# A nanobody on a head-tail adaptor protein

The starting design is a 120-residue nanobody that rests against a head-tail adaptor protein from Pseudomonadota, using all three of its complementarity-determining regions (CDRs). The structures and binding outcomes described here all come from computation, and none has been measured.

Target sequence: MASKLPADGELNRRINLRLRTDVPNASMGTDEVYSAGIWRWAKKEPIRSIAIRAGENTGEEPTDLFWVRWASGTKPDDITLAHVIDFGGHRFRVLDTIDVDDLHQFTRITAKDLGVIDVP

Starting design: QVQLQESGGGLVQPGGSLRLSCAASGSVSTASRTGWYRQTPGNQRELVATILRYGFADYADSLKGRFTISRENAENTVYLQMNSLKPEDTAIYYCKYREKREGGPAKTYWGQGTQVTVSS

Predicted starting complex, target first:
Amino acid sequence: MASKLPADGELNRRINLRLRTDVPNASMGTDEVYSAGIWRWAKKEPIRSIAIRAGENTGEEPTDLFWVRWASGTKPDDITLAHVIDFGGHRFRVLDTIDVDDLHQFTRITAKDLGVIDVP
Amino acid sequence: QVQLQESGGGLVQPGGSLRLSCAASGSVSTASRTGWYRQTPGNQRELVATILRYGFADYADSLKGRFTISRENAENTVYLQMNSLKPEDTAIYYCKYREKREGGPAKTYWGQGTQVTVSS
């Protein structure tokens, strides 16, 4: 399992936290529109399969953990199920957020890798 | 609204085992985290274990290996298997249900608590 608090030097990945909005299109469907986002330094760790096996494996399980500073815009309740993380050409869907140890220092984000971001 | 029903607490000898249950009813969300916290007199509630609906579990470091959290296929019930119990595990154990939303802050519900006493 990941350590409780990352060391300062471990926030070495640059992520973009973006809000998805579904906008109606001309074909009676919707288009996904993503905000410009907020850029943050993060720690990123893949989730090991043993941790996932604590429940049922349905193919919808989370794939990665991200830690960011607990701050305006990145407190657990600032980040909703409508948010994604863009990192390394991949998009990750937010599944959960917590205040690590309730210390108001770091937010841990549990996310699922949706794959490579398609460019129109 | 969500209602939580806890069961399984009681008195047990050191080295013994107990299984706690938390059944959620009402408008239960698929985007939820359910878990167990414990509290001794004069102290704040501390994390024991939590589990996402998708199976990702978290444990307090000191309890890893002795306690196992699981979710049954019968929906909306979460279990805490507590093995090798020690007198320091004596506490009131609370079920916590937290659902993340597409908009606004997450909603949190607490059970009423169940007493676990480990004493010879």

Residues are numbered sequentially along each chain, not by an antibody scheme. In CDR1, Arg33 forms a salt bridge with Asp96 on a target strand. CDR2 lays Leu52, Tyr54 and Phe56 on the neighbouring surface and pairs Asp58 with the target's Arg108. CDR3 runs along the target from Pro76 to Leu81, with Arg98 bridging to the target's Asp77.

Each design is made from, and compared with, the best one so far, called the template.

## The CDR3 backbone and the CDR2 flank

The first design carries R101Y. The binder's Arg101 meets the target's Leu81 through a hydrogen bond between their backbones. Predicted binding deteriorates versus the template, and the edit is dropped. Tyrosine keeps that bond, but the binder's Pro105 and Ala106 lose hold of the target's Asp77. Despite new contacts elsewhere, a shift in this part of CDR3 may account for the decline.

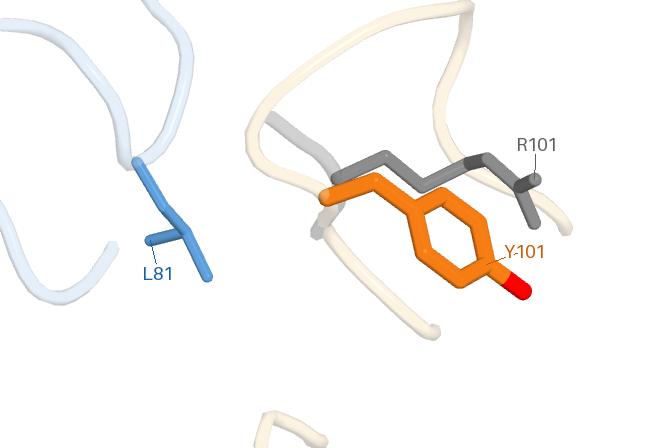
R101Y beside the target's Leu81, with the old side chain in gray, the new one in orange and target residues in blue. In every panel, a dashed line is a polar contact in that particular model; the text follows the consensus of the predictions, so the two can differ.

A57Q replaces a CDR2 alanine that has no lasting contact with the target. Judged against the template, it confers no appreciable change in predicted binding. Glutamine reaches the target's Ala54, but this touch seems to be worth little, and the template stays.

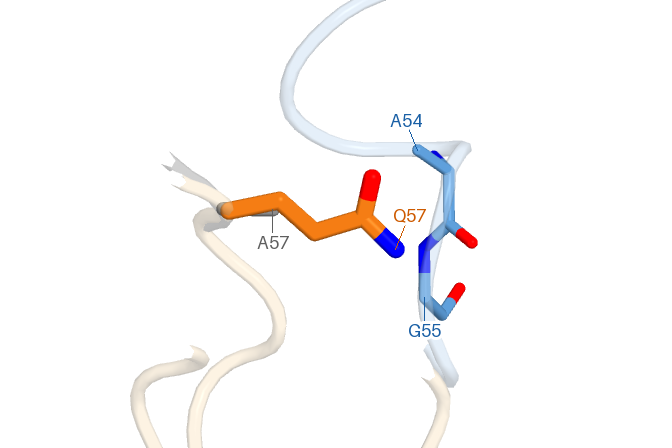
A57Q with the target's Ala54 and Gly55.

## Around the target's Asp96 and Thr97

R33Y/G55N changes two loops. The binder's Arg33 pairs with the target's Asp96 while lying near the like charge of Arg108, and the binder's Gly55 grazes the target's Ala51. The pair is predicted to be strongly destabilizing for binding and is discarded. The model cannot place this nanobody with confidence, so there are no new contacts to read. Tyrosine may be a poor partner for the aspartate, or CDR2 may need the backbone freedom of glycine; the design cannot separate these explanations.

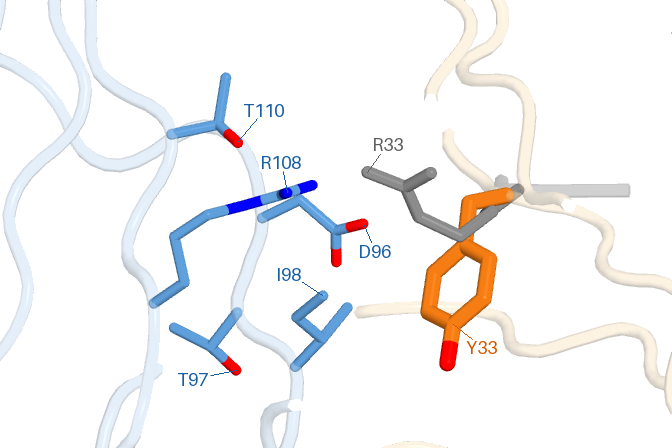
R33Y with the target's Asp96, Thr97, Ile98, Arg108 and Thr110.

K100M alters a CDR3 lysine that lies against the target's Thr80, Leu81, Asp96 and Thr97. It also hydrogen-bonds to Thr97 and to the backbone of Pro76 and Ile79. Predicted binding improves over the template, and this design takes its place. Methionine gives up the hydrogen bonds but keeps the packing, while the binder's Arg98 gains a hydrogen bond to the target's Thr97. Burying a charged amine means stripping away its water, and lysine's bonds probably do not repay that cost. Methionine offers a similarly long, flexible chain without the charge.

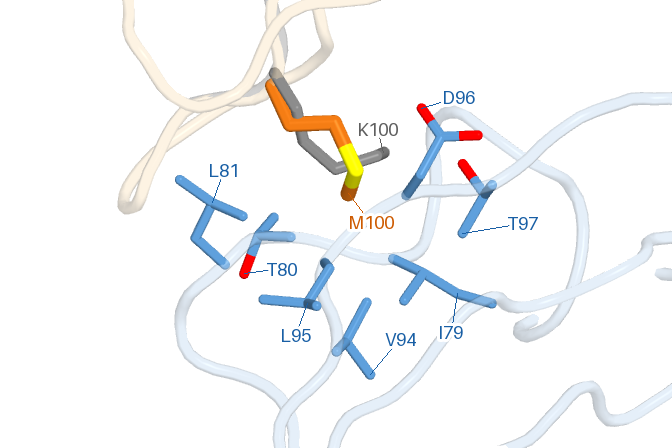
K100M among the target's Ile79 to Leu81 and Val94 to Thr97.

## The surface from the target's Glu60 to Leu81 and Leu95

In Y54V/R101F, the binder's Tyr54 starts out against the target's Glu60, Pro62 and Leu95, and Arg101 has its backbone bond to Leu81. Judged against the template, the pair leaves predicted binding about the same and is not kept. Val54 contacts the target's Glu61 and Pro62, and Phe101 preserves the backbone bond. An aromatic ring at position 101 is therefore not always costly, at least in this company.

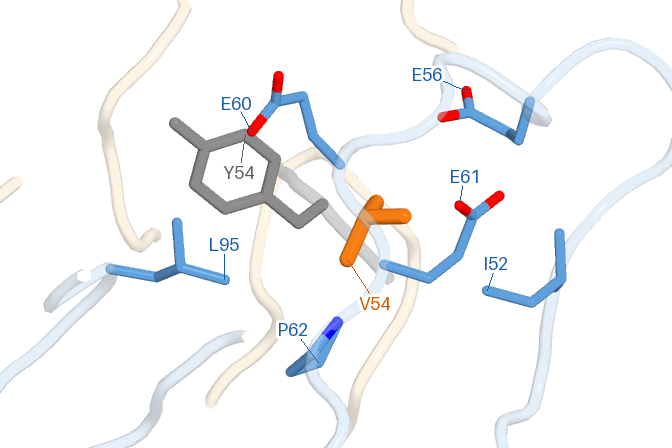
Y54V with the target's Glu60, Glu61, Pro62 and Leu95.

A31I/R101G changes two binder residues that meet the target's Leu81, Ala31 by packing and Arg101 through its backbone. The predicted effect on binding is strongly destabilizing, so the template stands. Ile31 adds contact with the target's Leu95, and Gly101 keeps the backbone bond. However, the binder's Tyr54 leaves Leu95, Glu102 loses its backbone bond to the target's Thr80, and Pro105 leaves Asp77. Glycine may loosen CDR3, or the branched isoleucine may crowd its neighbours; neither edit is tested alone.

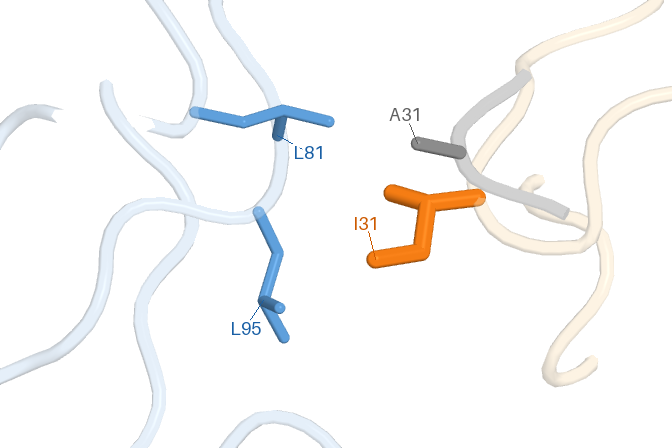
A31I with the target's Leu81 and Leu95.

Y54V by itself removes the ring that rests on the target's Glu60, Pro62 and Leu95. Binding is predicted to hold steady, and the template is unchanged. Valine only brushes the target's Glu56 and Glu60 to Pro62, which suggests that the ring's packing contributes little.

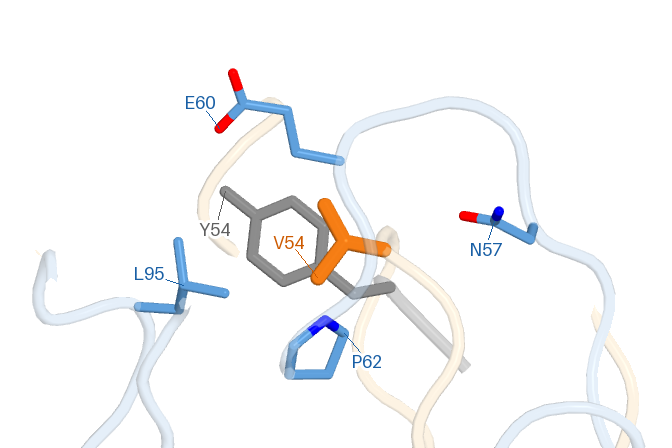
Y54V with the target's Asn57, Glu60, Pro62 and Leu95.

Y54S puts a small polar residue in place of the same tyrosine. Judged against the template, it confers no real change in expected binding and is set aside. Serine makes only glancing contacts. The binder's Phe56 picks up the target's Ile52 and Pro62, while the binder's Leu52 loses Thr110, so nearby residues seem able to adjust at little net cost.

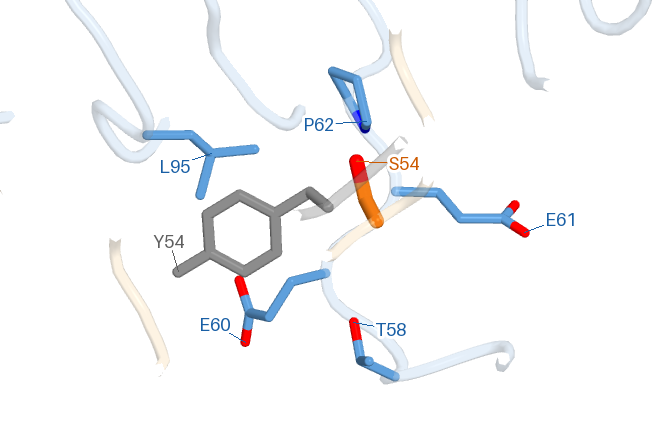
Y54S with the target's Thr58, Glu60, Glu61, Pro62 and Leu95.

## CDR2 and the target's aliphatic patch

R53Y/F56L replaces the binder's Arg53, which has no steady target contact, and Phe56, which sits on the target's Ile47 and Leu65. The pair is predicted to be stabilizing for binding, and both edits join Met100 in the template. Leu56 settles on the target's Ile50, and the binder's Tyr54 trades Leu95 for Glu61. Tyr53 makes no steady contact either. Leucine may fit this aliphatic surface better than a rigid ring, but Tyr53 could act through the loop's shape or charge, so the credit belongs to the pair.

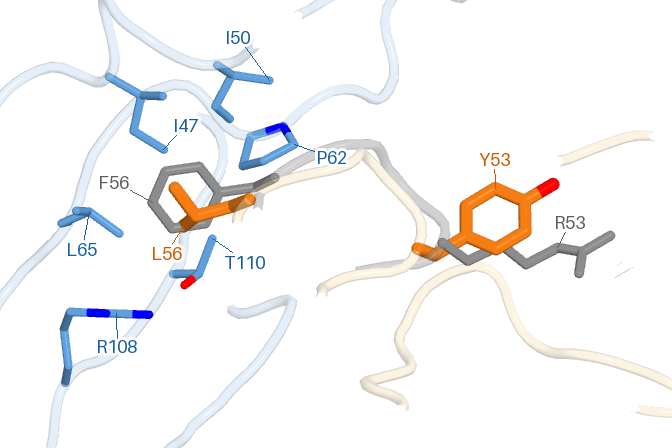
F56L and R53Y with the target's Ile47, Ile50, Pro62, Leu65, Arg108 and Thr110.

Y54H/R101W changes the tyrosine, now lying along the target's Glu60 to Pro62, and the arginine whose backbone bonds to Leu81. Predicted binding holds steady versus the template, and neither edit is kept. His54 retains the packing and adds a hydrogen bond to the backbone of the target's Glu60, while Trp101 maintains the Leu81 bond. The added bond may simply replace one with water.

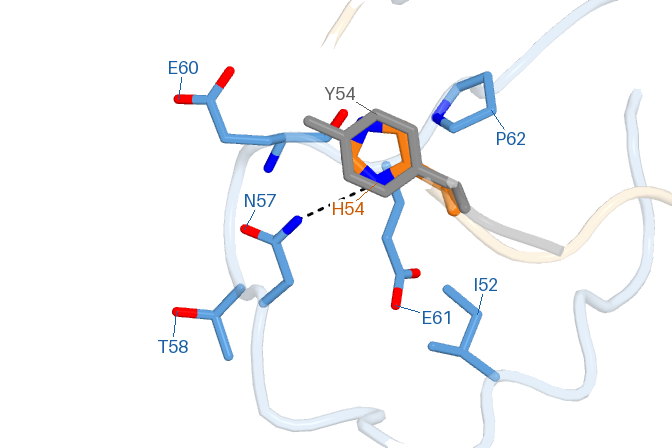
Y54H with the target's Thr58, Glu60, Glu61 and Pro62.

Y54V returns on this template, where the tyrosine covers the target's Glu60 to Pro62. It again confers no change in predicted binding and is not adopted. Valine contacts the target's Thr58 and Pro62, and the binder's Met100 loses touch with Ile79 and Val94. Position 54 appears permissive with either version of CDR2.

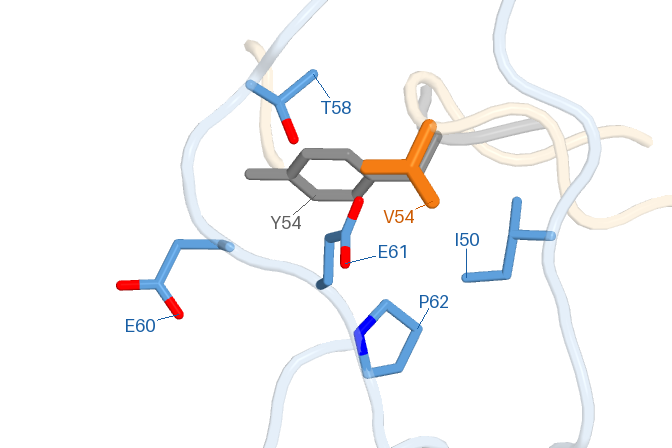
Y54V with the target's Ile50, Thr58 and Glu60 to Pro62.

## CDR1 and the target's Leu81 and Leu95

A31M/Y54V enlarges the alanine that touches the target's Leu81 and shrinks the tyrosine on Glu60 to Pro62. The modelled result is neutral for binding, leaving the template in place. Met31 spans the target's Leu81 and Leu95, Val54 keeps only Pro62, and the binder's Met100 loses some packing. Ile31 also reaches Leu95, so that contact by itself does not seem to decide the outcome.

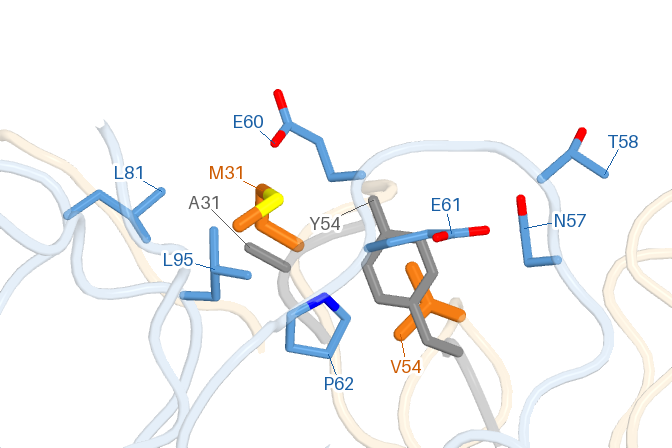
Y54V and A31M with the target's Glu60 to Pro62, Leu81 and Leu95.

A31Y/R33Q replaces the same alanine along with Arg33, which pairs with the target's Asp96, rests on Ile98 and lies near Arg108. Binding is expected to hold steady, and the pair is not carried forward. Tyr31 covers the target's Leu81 and Leu95, and Gln33 hydrogen-bonds to Asp96. The salt bridge is thus dispensable here, perhaps because glutamine still gives the aspartate a partner while removing repulsion from Arg108.

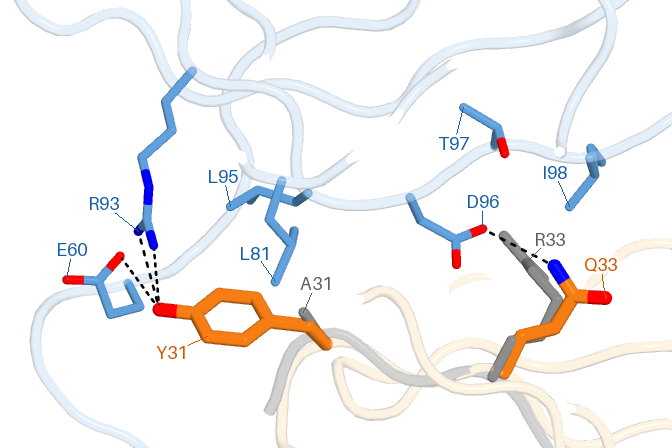
R33Q and A31Y with the target's Leu81 and Leu95 to Ile98.

## The charged contacts of CDR3 and CDR2

E102Q/P105K alters two CDR3 residues. Glu102 bridges to the target's Arg20 and touches Leu81, but sits near the like charge of Asp22; Pro105 rests on the target's Asp77. Judged against the template, the pair confers no change in predicted binding and is dropped. Gln102 stays on Leu81 and bonds through its backbone to the target's Thr80. Lys105 packs on Asp77 without forming a salt bridge, so its charge seems to find little use.

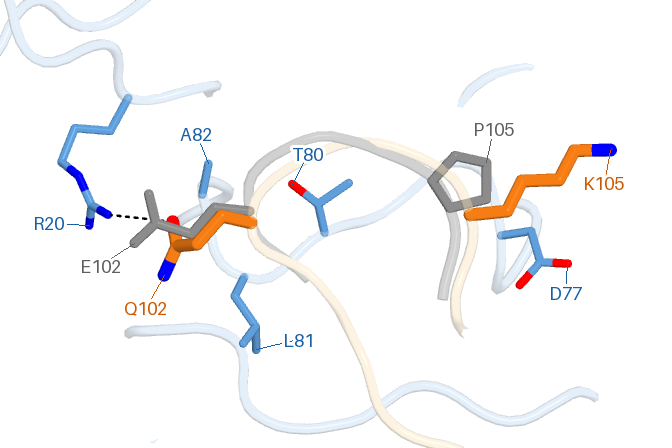
E102Q and P105K with the target's Arg20, Asp77 and Thr80 to Ala82.

E102A cuts back that glutamate, which lies near the target's Arg20, Asp22 and Leu81. The edit is computed to be neutral for binding, and the template stays. Alanine merely skims the target's Thr80 to Ala82. Glutamate's attraction to Arg20 may be largely offset by repulsion from Asp22, which would fit the glutamine result as well.

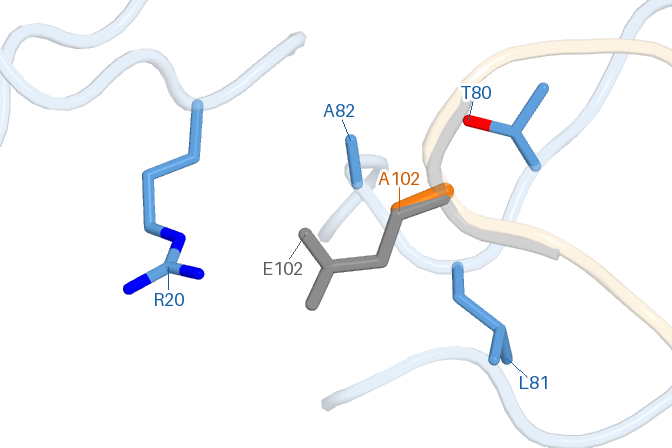
E102A with the target's Arg20, Thr80, Leu81 and Ala82.

Y54H/R98E changes the tyrosine on the target's Glu60 to Pro62 and reverses the charge of the binder's Arg98. That arginine bridges to the target's Asp77 and hydrogen-bonds to the backbone of Pro76 and to both backbone and side chain of Thr97. Predicted binding deteriorates versus the template, and the design is discarded. His54 makes the same contacts as in Y54H/R101W, whereas Glu98 holds none. Although not isolated, R98E is the likelier cause, since glutamate cannot donate these bonds and would repel Asp77.

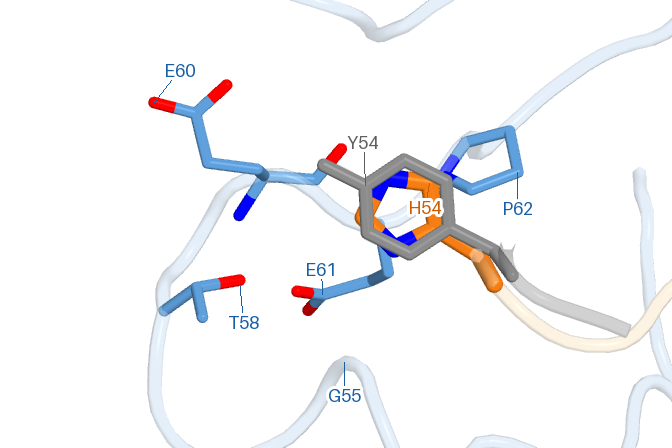
Y54H with the target's Gly55, Thr58 and Glu60 to Pro62.

D58E lengthens the binder aspartate that pairs with the target's Arg108. Judged against the template, it confers no change in predicted binding and is not kept. Glutamate preserves the salt bridge, and the binder's Leu56 gains contact with the target's Ile47. The long, flexible arginine can probably accommodate either acid.

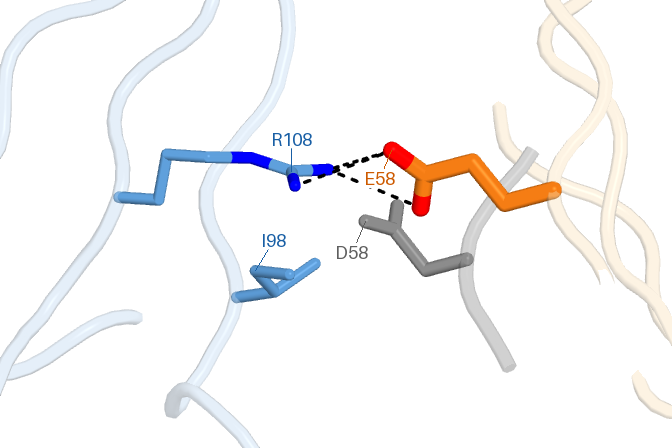
D58E with the target's Ile98 and Arg108.

## What this target wants from a binder

The best design carries R53Y/F56L/K100M. It is predicted to bind far better than the starting design, with a confidently modelled interface.

Final design: QVQLQESGGGLVQPGGSLRLSCAASGSVSTASRTGWYRQTPGNQRELVATILYYGLADYADSLKGRFTISRENAENTVYLQMNSLKPEDTAIYYCKYREMREGGPAKTYWGQGTQVTVSS

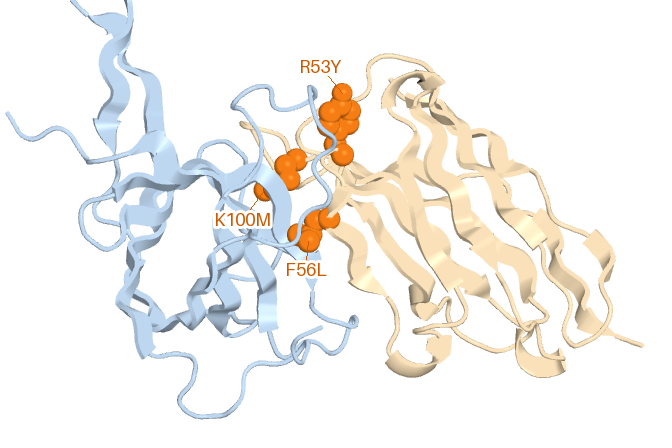
The whole final complex, with the target in pale blue, the binder in pale orange and the side chains that differ from the start as orange spheres.

The predictions favor a long, uncharged side chain at binder position 100, where methionine nestles among the target's Ile79 to Leu81, Val94, Asp96 and Thr97. In CDR2 they favor Leu56 on the target's Ile50, together with Tyr53. Around these, they support keeping arginine at 98 for the target's Asp77 and Thr97, and a hydrogen-bond donor such as arginine or glutamine at 33 for Asp96. Either acid at 58 serves the target's Arg108, though removing that charge is untested.

Binder positions 54 and 102 tolerate varied side chains, and extra contacts from 31 or 57 bring no predicted gain. Position 101 keeps its backbone bond to the target's Leu81 in every variant, yet no replacement design improves on arginine, and the two that pull Pro105 off the target's Asp77 fare worse. The predictions argue against lysine at 100, tyrosine at 101, the pairs R33Y/G55N and A31I/R101G, and probably an acid at 98.